# Shaping a nanobody against a MoaD/ThiS family protein

A methionine sits in a loop near the start of this target, between a lysine and a tryptophan. Its flexible, oily side chain belongs to a site that also takes in several hydrophobic strand residues. The target is a MoaD/ThiS family protein from Desulfurococcaceae, and the binder is a 122-residue nanobody. Every structure and binding outcome here is a prediction from computer models, not a measurement.

Target sequence: MPRIIVEYKMWLREKIGKEYEELELSPGSTLADLVTELVSKYSVLKNIMGDHGGTGLITLVNGRTVPSNYVLKDGDKVIVLPPVSGG

Starting nanobody: QVQLVESGGGLVQAGGSLRLSCAASGRTFFNYMIGWFRQAPGKERDIVAAISHHGEDAYYADSVKGRFTISRDNAKNTVYLQMNSLKPEDTAVYYCNALPAPGEGEGGGHSWGQGTQVTVSS

A model of the two together, with the target as the first chain:
Amino acid sequence: MPRIIVEYKMWLREKIGKEYEELELSPGSTLADLVTELVSKYSVLKNIMGDHGGTGLITLVNGRTVPSNYVLKDGDKVIVLPPVSGG
Amino acid sequence: QVQLVESGGGLVQAGGSLRLSCAASGRTFFNYMIGWFRQAPGKERDIVAAISHHGEDAYYADSVKGRFTISRDNAKNTVYLQMNSLKPEDTAVYYCNALPAPGEGEGGGHSWGQGTQVTVSS
Repeated sequence: MPRIIVEYKMWLREKIGKEYEELELSPGSTLADLVTELVSKYSVLKNIMGDHGGTGLITLVNGRTVPSNYVLKDGDKVIVLPPVSGG
Repeated sequence: QVQLVESGGGLVQAGGSLRLSCAASGRTFFNYMIGWFRQAPGKERDIVAAISHHGEDAYYADSVKGRFTISRDNAKNTVYLQMNSLKPEDTAVYYCNALPAPGEGEGGGHSWGQGTQVTVSS
């Protein structure tokens, strides 16, 4: 099962309450699947997604922009940045 | 959509400095987090730095921390990347974009510009 590192940057660190976490995912899990899991785990991320009309979280995998169907690999590092702040 | 134009690249010796500019036109610039990316030949386009929409916070890739500084001037609709202590490894085409930016082969998000070439000689 792939183990990945998720890093929360900027003001997300304080809202999540951690700078990073390791997650173990089912084989074949995509970036979209990860985002769904994070949104279900953290109400702050759920609220962000609702407020921004589907713009979603800003994610980078190993420093790159990748498609949402990118299959996550063991050792991948996913950086999560906040979207445009409201109003 | 925001339209962004990169400038300020050039040829510089190792240890030197350059300042890149990312200028916006036609849209409200300060609604977006802006990122600088770079792509060396045969490599992926990797993030270098990002700045929040009011400029209050920034992210830097580990390879550039302490050498590069991102800043923004929302009155001028411009984001800057000050690059100091340049190394041959920094040689790349540098791009800016509003985040989220499209992934490889993806059609959504903000389009990539032509970029600006930075070449660092030893």

Numbering is sequential along each chain and follows no antibody scheme. All mutations are in the binder, and each trial is compared with the baseline, the best design so far.

In the starting model, binder M33, D57 and Y59, from the CDR1 and CDR2 loops, cover target K9, M10, I79, L81 and P82. In CDR3, binder L99 and P100 rest on target I58. Framework residue I47 lies against target L60 and shares a backbone hydrogen bond with target G63.

## I51R, Y59G, L99M and A101T

What happens with I51R and Y59G in CDR2, plus L99M and A101T in CDR3? Predicted binding is sharply reduced, and no reliable complex forms. Glycine removes the ring that lay on target K9, I79 and L81, while methionine replaces the leucine on target I58. Losing the ring may be costly, but four simultaneous changes obscure the cause.

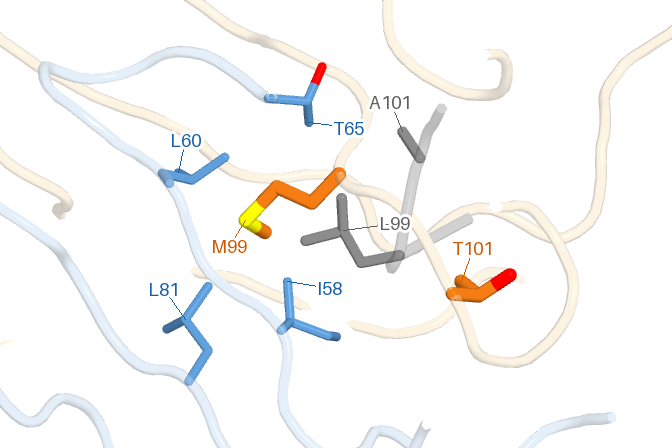
L99M and A101T near target I58, L60, T65 and L81, with old side chains gray, new ones orange and target residues blue. Each close-up shows one of several predicted models, with close polar atoms joined by dashes; only those that persist from model to model count as bonds in the text.

## Y32I, L99I and E106D

How does Y32I in CDR1 fare alongside L99I and E106D in CDR3? The variant underperforms badly in silico, with no dependable pose. Binder Y32 only grazed target V84, whereas L99 met target I58 and E106 met target P67. The two CDR3 swaps preserve chemistry but alter branching or reach, so shape may matter here.

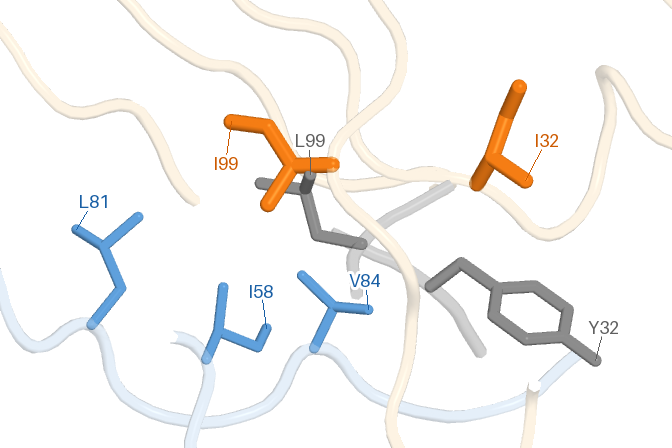
L99I and Y32I with target I58, L81 and V84.

## P102V

What does P102V do by itself in CDR3? Predicted binding is improved, and this becomes the baseline. The proline only brushed target T65. In a shifted pose, valine nestles against target L31, V35 and T59 and forms a backbone hydrogen bond with target L57. Binder A101 also reaches target G56, while E106 leaves target P67.

Unlike proline, valine has a backbone NH to donate and lets the chain extend more freely. That freedom, along with its hydrophobic side chain, probably explains the gain.

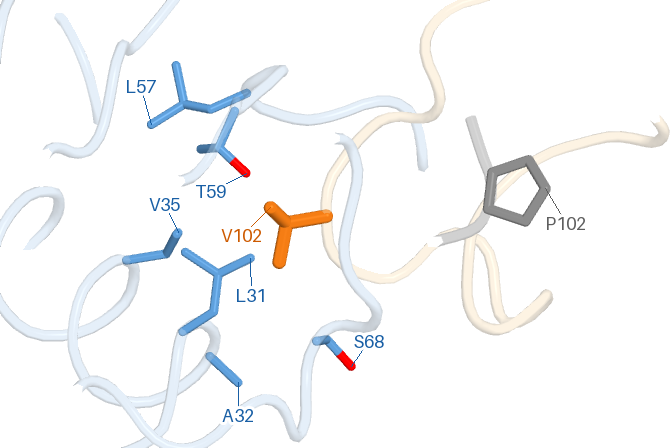
P102V among target L31, V35, L57 and T59, with the old binder laid onto the new pose.

## Y32F, H53Y, P100G and G107Y

Where do Y32F, H53Y, P100G and G107Y, spread over all three CDRs, take the design? They reduce predicted binding. F32 still skims target V84, and Y53 keeps V84 but loses target S85. Glycine gives up the proline's contact with target T65, and Y107 finds no steady partner. Binder V102 also slips off target L31, perhaps because CDR3 is less well held.

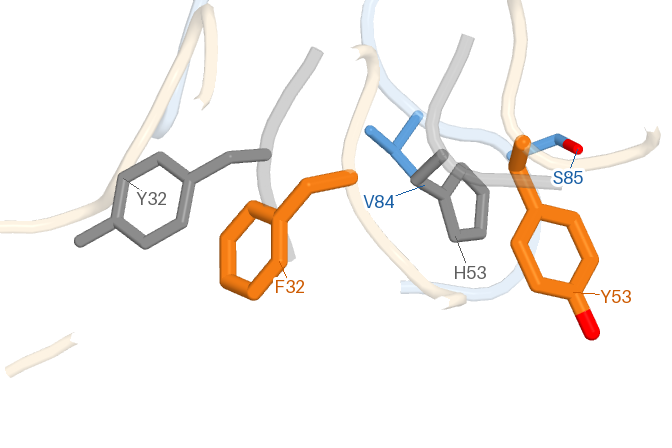
H53Y and Y32F beside target V84 and S85.

## F30L, M33D, A50M and D57I

What comes of F30L and M33D in CDR1 with A50M and D57I in CDR2? Predicted binding falls steeply, leaving no trustworthy pose. Binder M33 lay on target M10, I58 and L81, a hydrophobic surface with little to offer an aspartate's charge. That is a likely culprit, although positions 50 and 57 also border target M10.

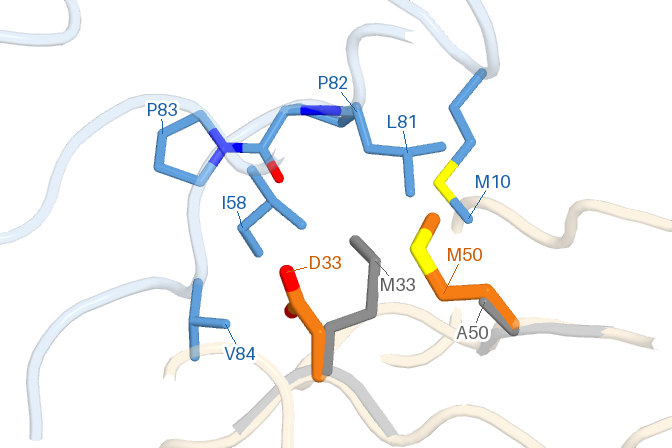
M33D and A50M near target M10, I58, L81 and P82, with the variant laid onto the earlier pose.

## A101Y

How does the target respond to A101Y in CDR3? Predicted binding is essentially unchanged, so alanine stays. Tyrosine extends the contact from target G56 to T55 and I58, while binder F37 loses target L60. There seems to be room for a ring, but the extra contact brings no net benefit.

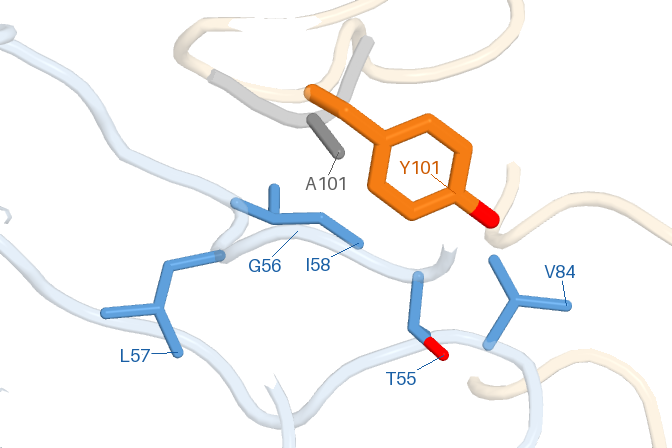
A101Y beside target T55, G56 and I58.

## F30T, V102P and G108T

What follows from F30T in CDR1 with V102P and G108T in CDR3? The design underperforms the baseline in silico. Restoring proline erases the contacts with target L31, V35 and T59 and the hydrogen bond to target L57. Neither threonine holds the target, but those positions had only glancing contacts before, so the reversal at 102 is the likeliest cause.

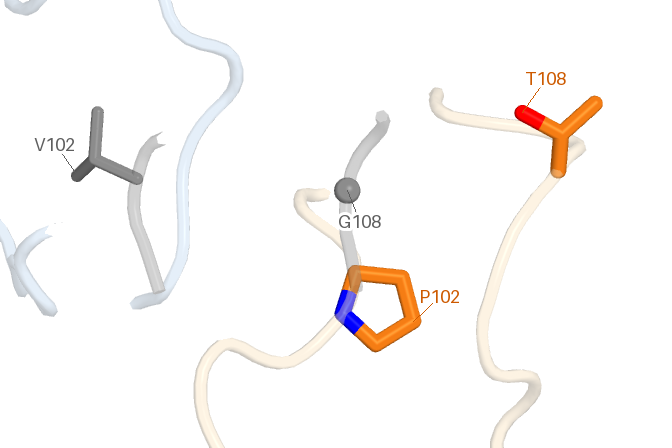
V102P and G108T, with the old binder laid onto the new pose and no target residue close enough to draw.

## D57E, Y59A, A101Y and G108L

How do D57E and Y59A in CDR2 combine with A101Y and G108L in CDR3? Predicted binding is greatly reduced, and the model finds no convincing pose. A101Y was neutral alone, which directs suspicion elsewhere. Alanine is probably too short to span target K9, I79 and L81, and glutamate lengthens a side chain already against target M10.

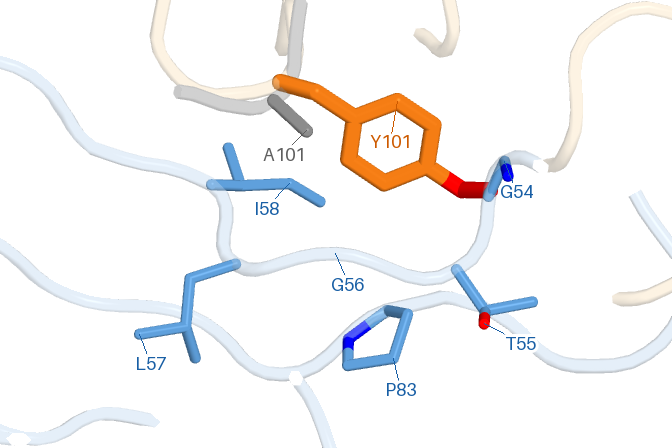
A101Y near target T55, G56, L57 and I58.

## D57L, V102I and G108Y

What is the effect of D57L in CDR2 with V102I and G108Y in CDR3? In silico the variant underperforms by a wide margin and has no reliable pose. Isoleucine adds just one carbon to the valine facing target L31 and V35, so crowding cannot be assumed. Removing the aspartate beside target M10, or adding a ring near target P67, could also be responsible.

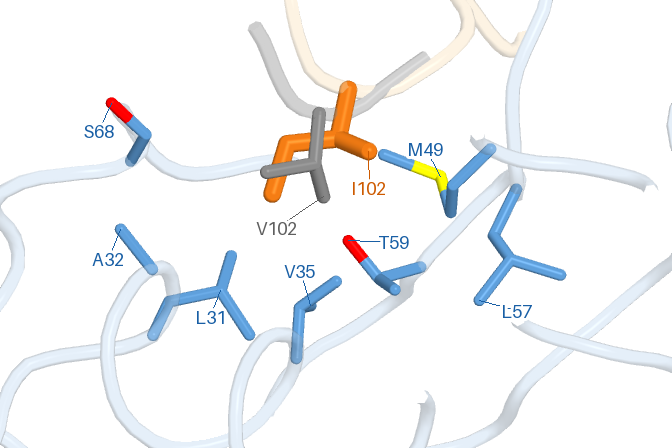
V102I among target L31, V35, L57 and T59.

## F30Y, Y32L, Y59K and A101E

What about F30Y and Y32L in CDR1, Y59K in CDR2 and A101E in CDR3? Predicted binding drops heavily, with no credible complex. In the baseline pose, lysine would bring a positive charge next to target K9 and the hydrophobic I79 and L81. That mismatch is plausible but not isolated, since glutamate also adds a charge by target G56.

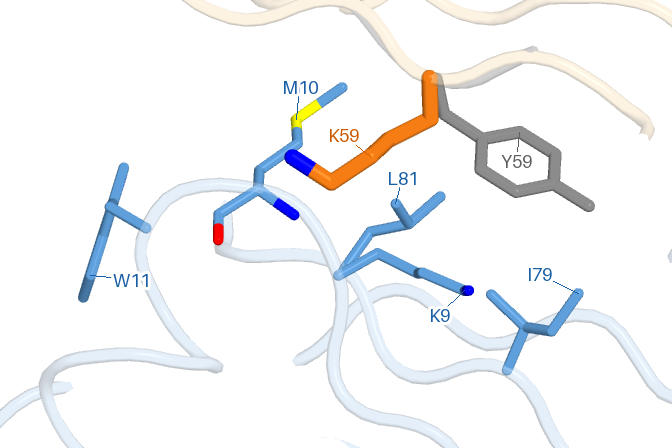
Y59K near target K9, M10, I79 and L81, with the variant laid onto the earlier pose.

## N31R, H53P and A101P

How does the design fare with N31R, H53P and A101P, one in each CDR? It outperforms the baseline in silico, and all three mutations are carried forward. P101 adds target I58 to its contact with G56. P53 keeps target V84 but drops S85, and R31 gives up a hydrogen bond to the backbone of target G87. Binder E44 loses its salt bridge with target R64.

With so much lost, contacts alone do not explain the gain. The prolines may stiffen their loops in useful shapes.

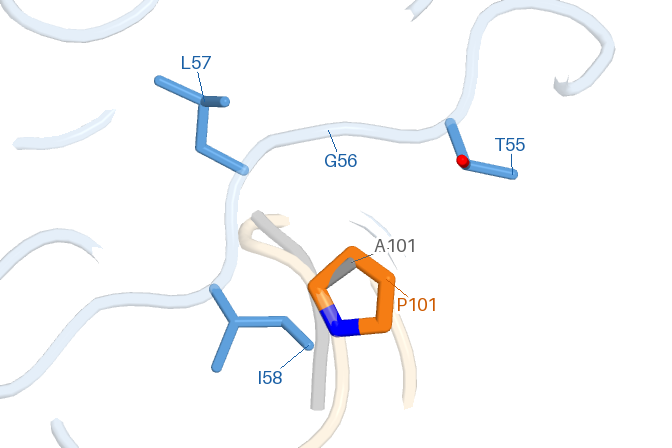
A101P beside target G56 and I58.

## H54D

What difference does H54D make in CDR2? Predicted binding stays about level, and the mutation is not kept. Histidine had no steady partner, and aspartate only brushes target G86. The position seems too peripheral for its charge to matter much.

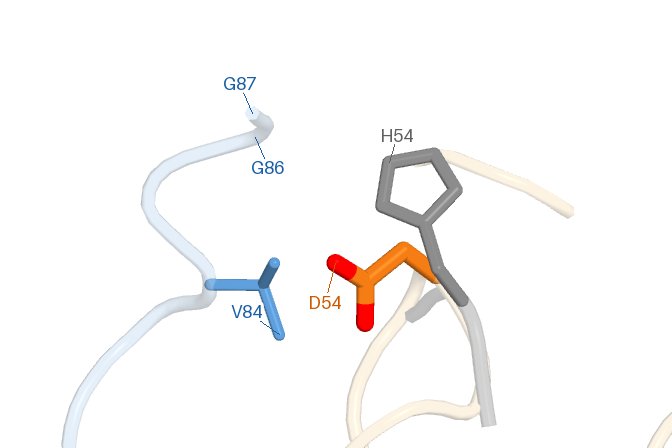
H54D near target V84, G86 and G87.

## E106G

What does E106G bring to CDR3? Predicted binding is reduced. In this baseline, the glutamate lies against target P67 and S68, hydrogen bonding to both the backbone and side chain of S68. Glycine loses all of this, while binder V102 leaves target L31 and binder F37 leaves target L60. The glutamate appears to help seat the loop.

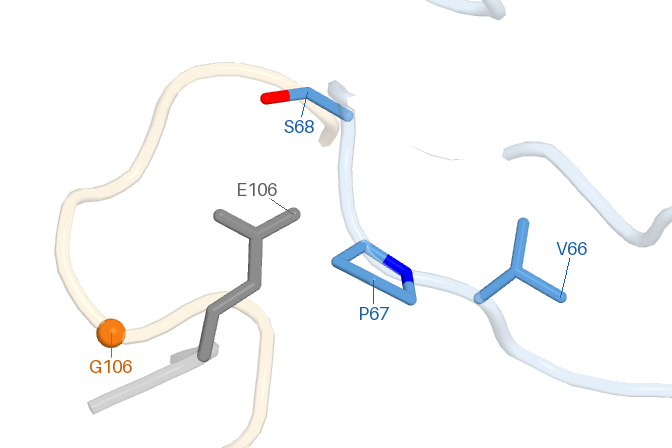
E106G beside target V66, P67 and S68.

## A50Y, Y59Q, V102F and E106L

How do A50Y and Y59Q in CDR2 work with V102F and E106L in CDR3? The combination underperforms in silico, and the pose shifts. Y50 covers target M10, I58, L81 and V84, while binder M33 loses M10 and L81. F102 keeps the valine's contacts and adds target A32 and M49. Q59 moves from target K9 and I79 to P83 and V84, and L106 forfeits the hydrogen bonds to target S68. The new contacts apparently fail to repay those displaced.

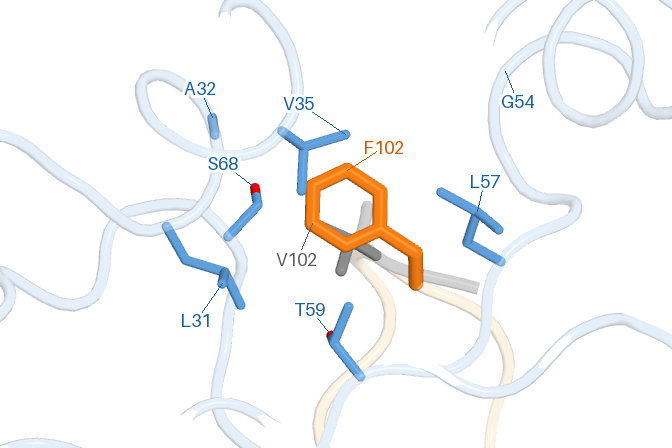
V102F among target L31, A32, V35, L57 and T59.

## I34M, H54D, D57G and E106S

What results from I34M, H54D, D57G and E106S across the three CDRs? A large reduction in predicted binding. Glycine only skims target M10, where aspartate had rested, and serine loses target P67 and S68. Position 34 makes no steady contact either way, and H54D was neutral alone, so the losses at 57 and 106 are the leading suspects.

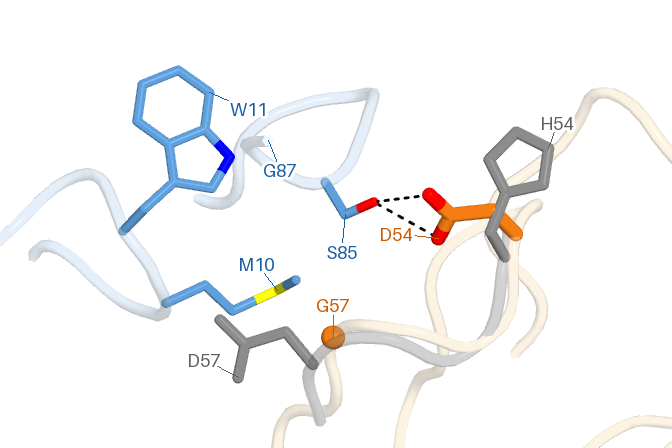
D57G and H54D near target M10, W11, S85 and G87.

## Y32Q, H54D, Y59M and G108L

How do Y32Q, H54D, Y59M and G108L, again spanning all three CDRs, compare? Predicted binding is improved, and all four join the baseline. Here the tyrosine at 59 reached target K9 and I79, and methionine adds M10 and L81. Its flexible, nonpolar chain may follow this surface better. The other three positions have no steady target contact before or after, making Y59M the likeliest contributor, though it is not tested alone.

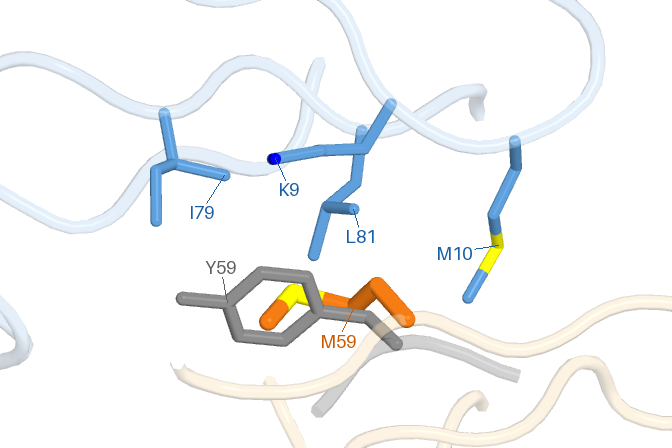
Y59M against target K9, M10, I79 and L81.

## P53F

What does P53F do in CDR2? The variant underperforms in silico, so proline stays. Both residues rest on target V84, and the larger ring gains no new partner. Binder F37 loses target L60, but that also happened without penalty in the A101Y trial. The cost may instead lie in losing proline's constraint on the loop.

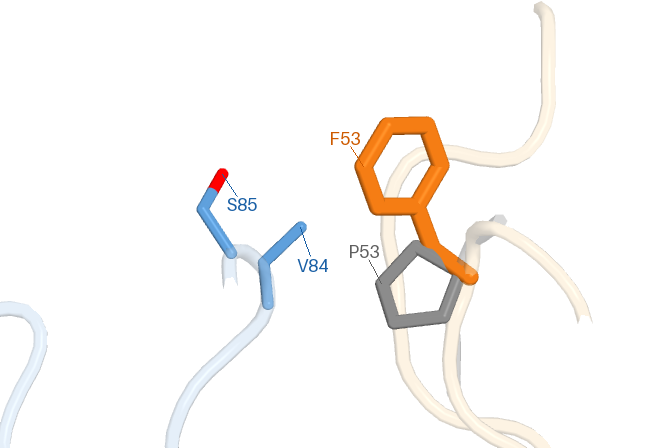
P53F beside target V84 and S85.

## What this target wants from a binder

The best design carries N31R, Y32Q, H53P, H54D, Y59M, A101P, P102V and G108L. It far outperforms the starting nanobody in silico, although its modelled interface is only moderately confident.

Final nanobody: QVQLVESGGGLVQAGGSLRLSCAASGRTFFRQMIGWFRQAPGKERDIVAAISPDGEDAMYADSVKGRFTISRDNAKNTVYLQMNSLKPEDTAVYYCNALPPVGEGEGLGHSWGQGTQVTVSS

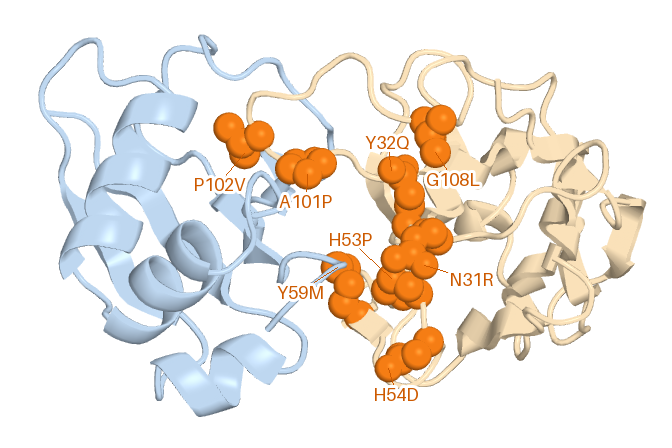
The final complex, with the target pale blue, the binder pale orange and side chains that differ from the start as orange spheres.

The predictions favor hydrophobic cover for target M10, I58, I79 and L81, supplied by binder M33, M59 and L99. The clearest single gain is valine at binder position 102, which meets target L31 and V35 and allows a backbone hydrogen bond to target L57. Prolines suit binder positions 53 and 101, beside target V84 and I58 respectively.

Polar contacts border this core. Binder D57 rests on target M10 and hydrogen bonds to the backbone of target W11, and every variant replacing it fares far worse, though always with other mutations. In the framework, binder F37 and I47 cover target L60, I47 bonds to the backbone of target G63, and D46 forms a salt bridge with target R64. Binder E106 is worth keeping on the evidence of E106G, even though it is not among the final model's main contacts.

The predictions argue against proline at binder position 102, phenylalanine at 53 and glycine at 106. Less directly, they discourage a charge at 33 and tiny or strongly polar side chains at 59. They favor nonpolar side chains that fit the existing pose, and give little reward for bulk added only to touch more of the target.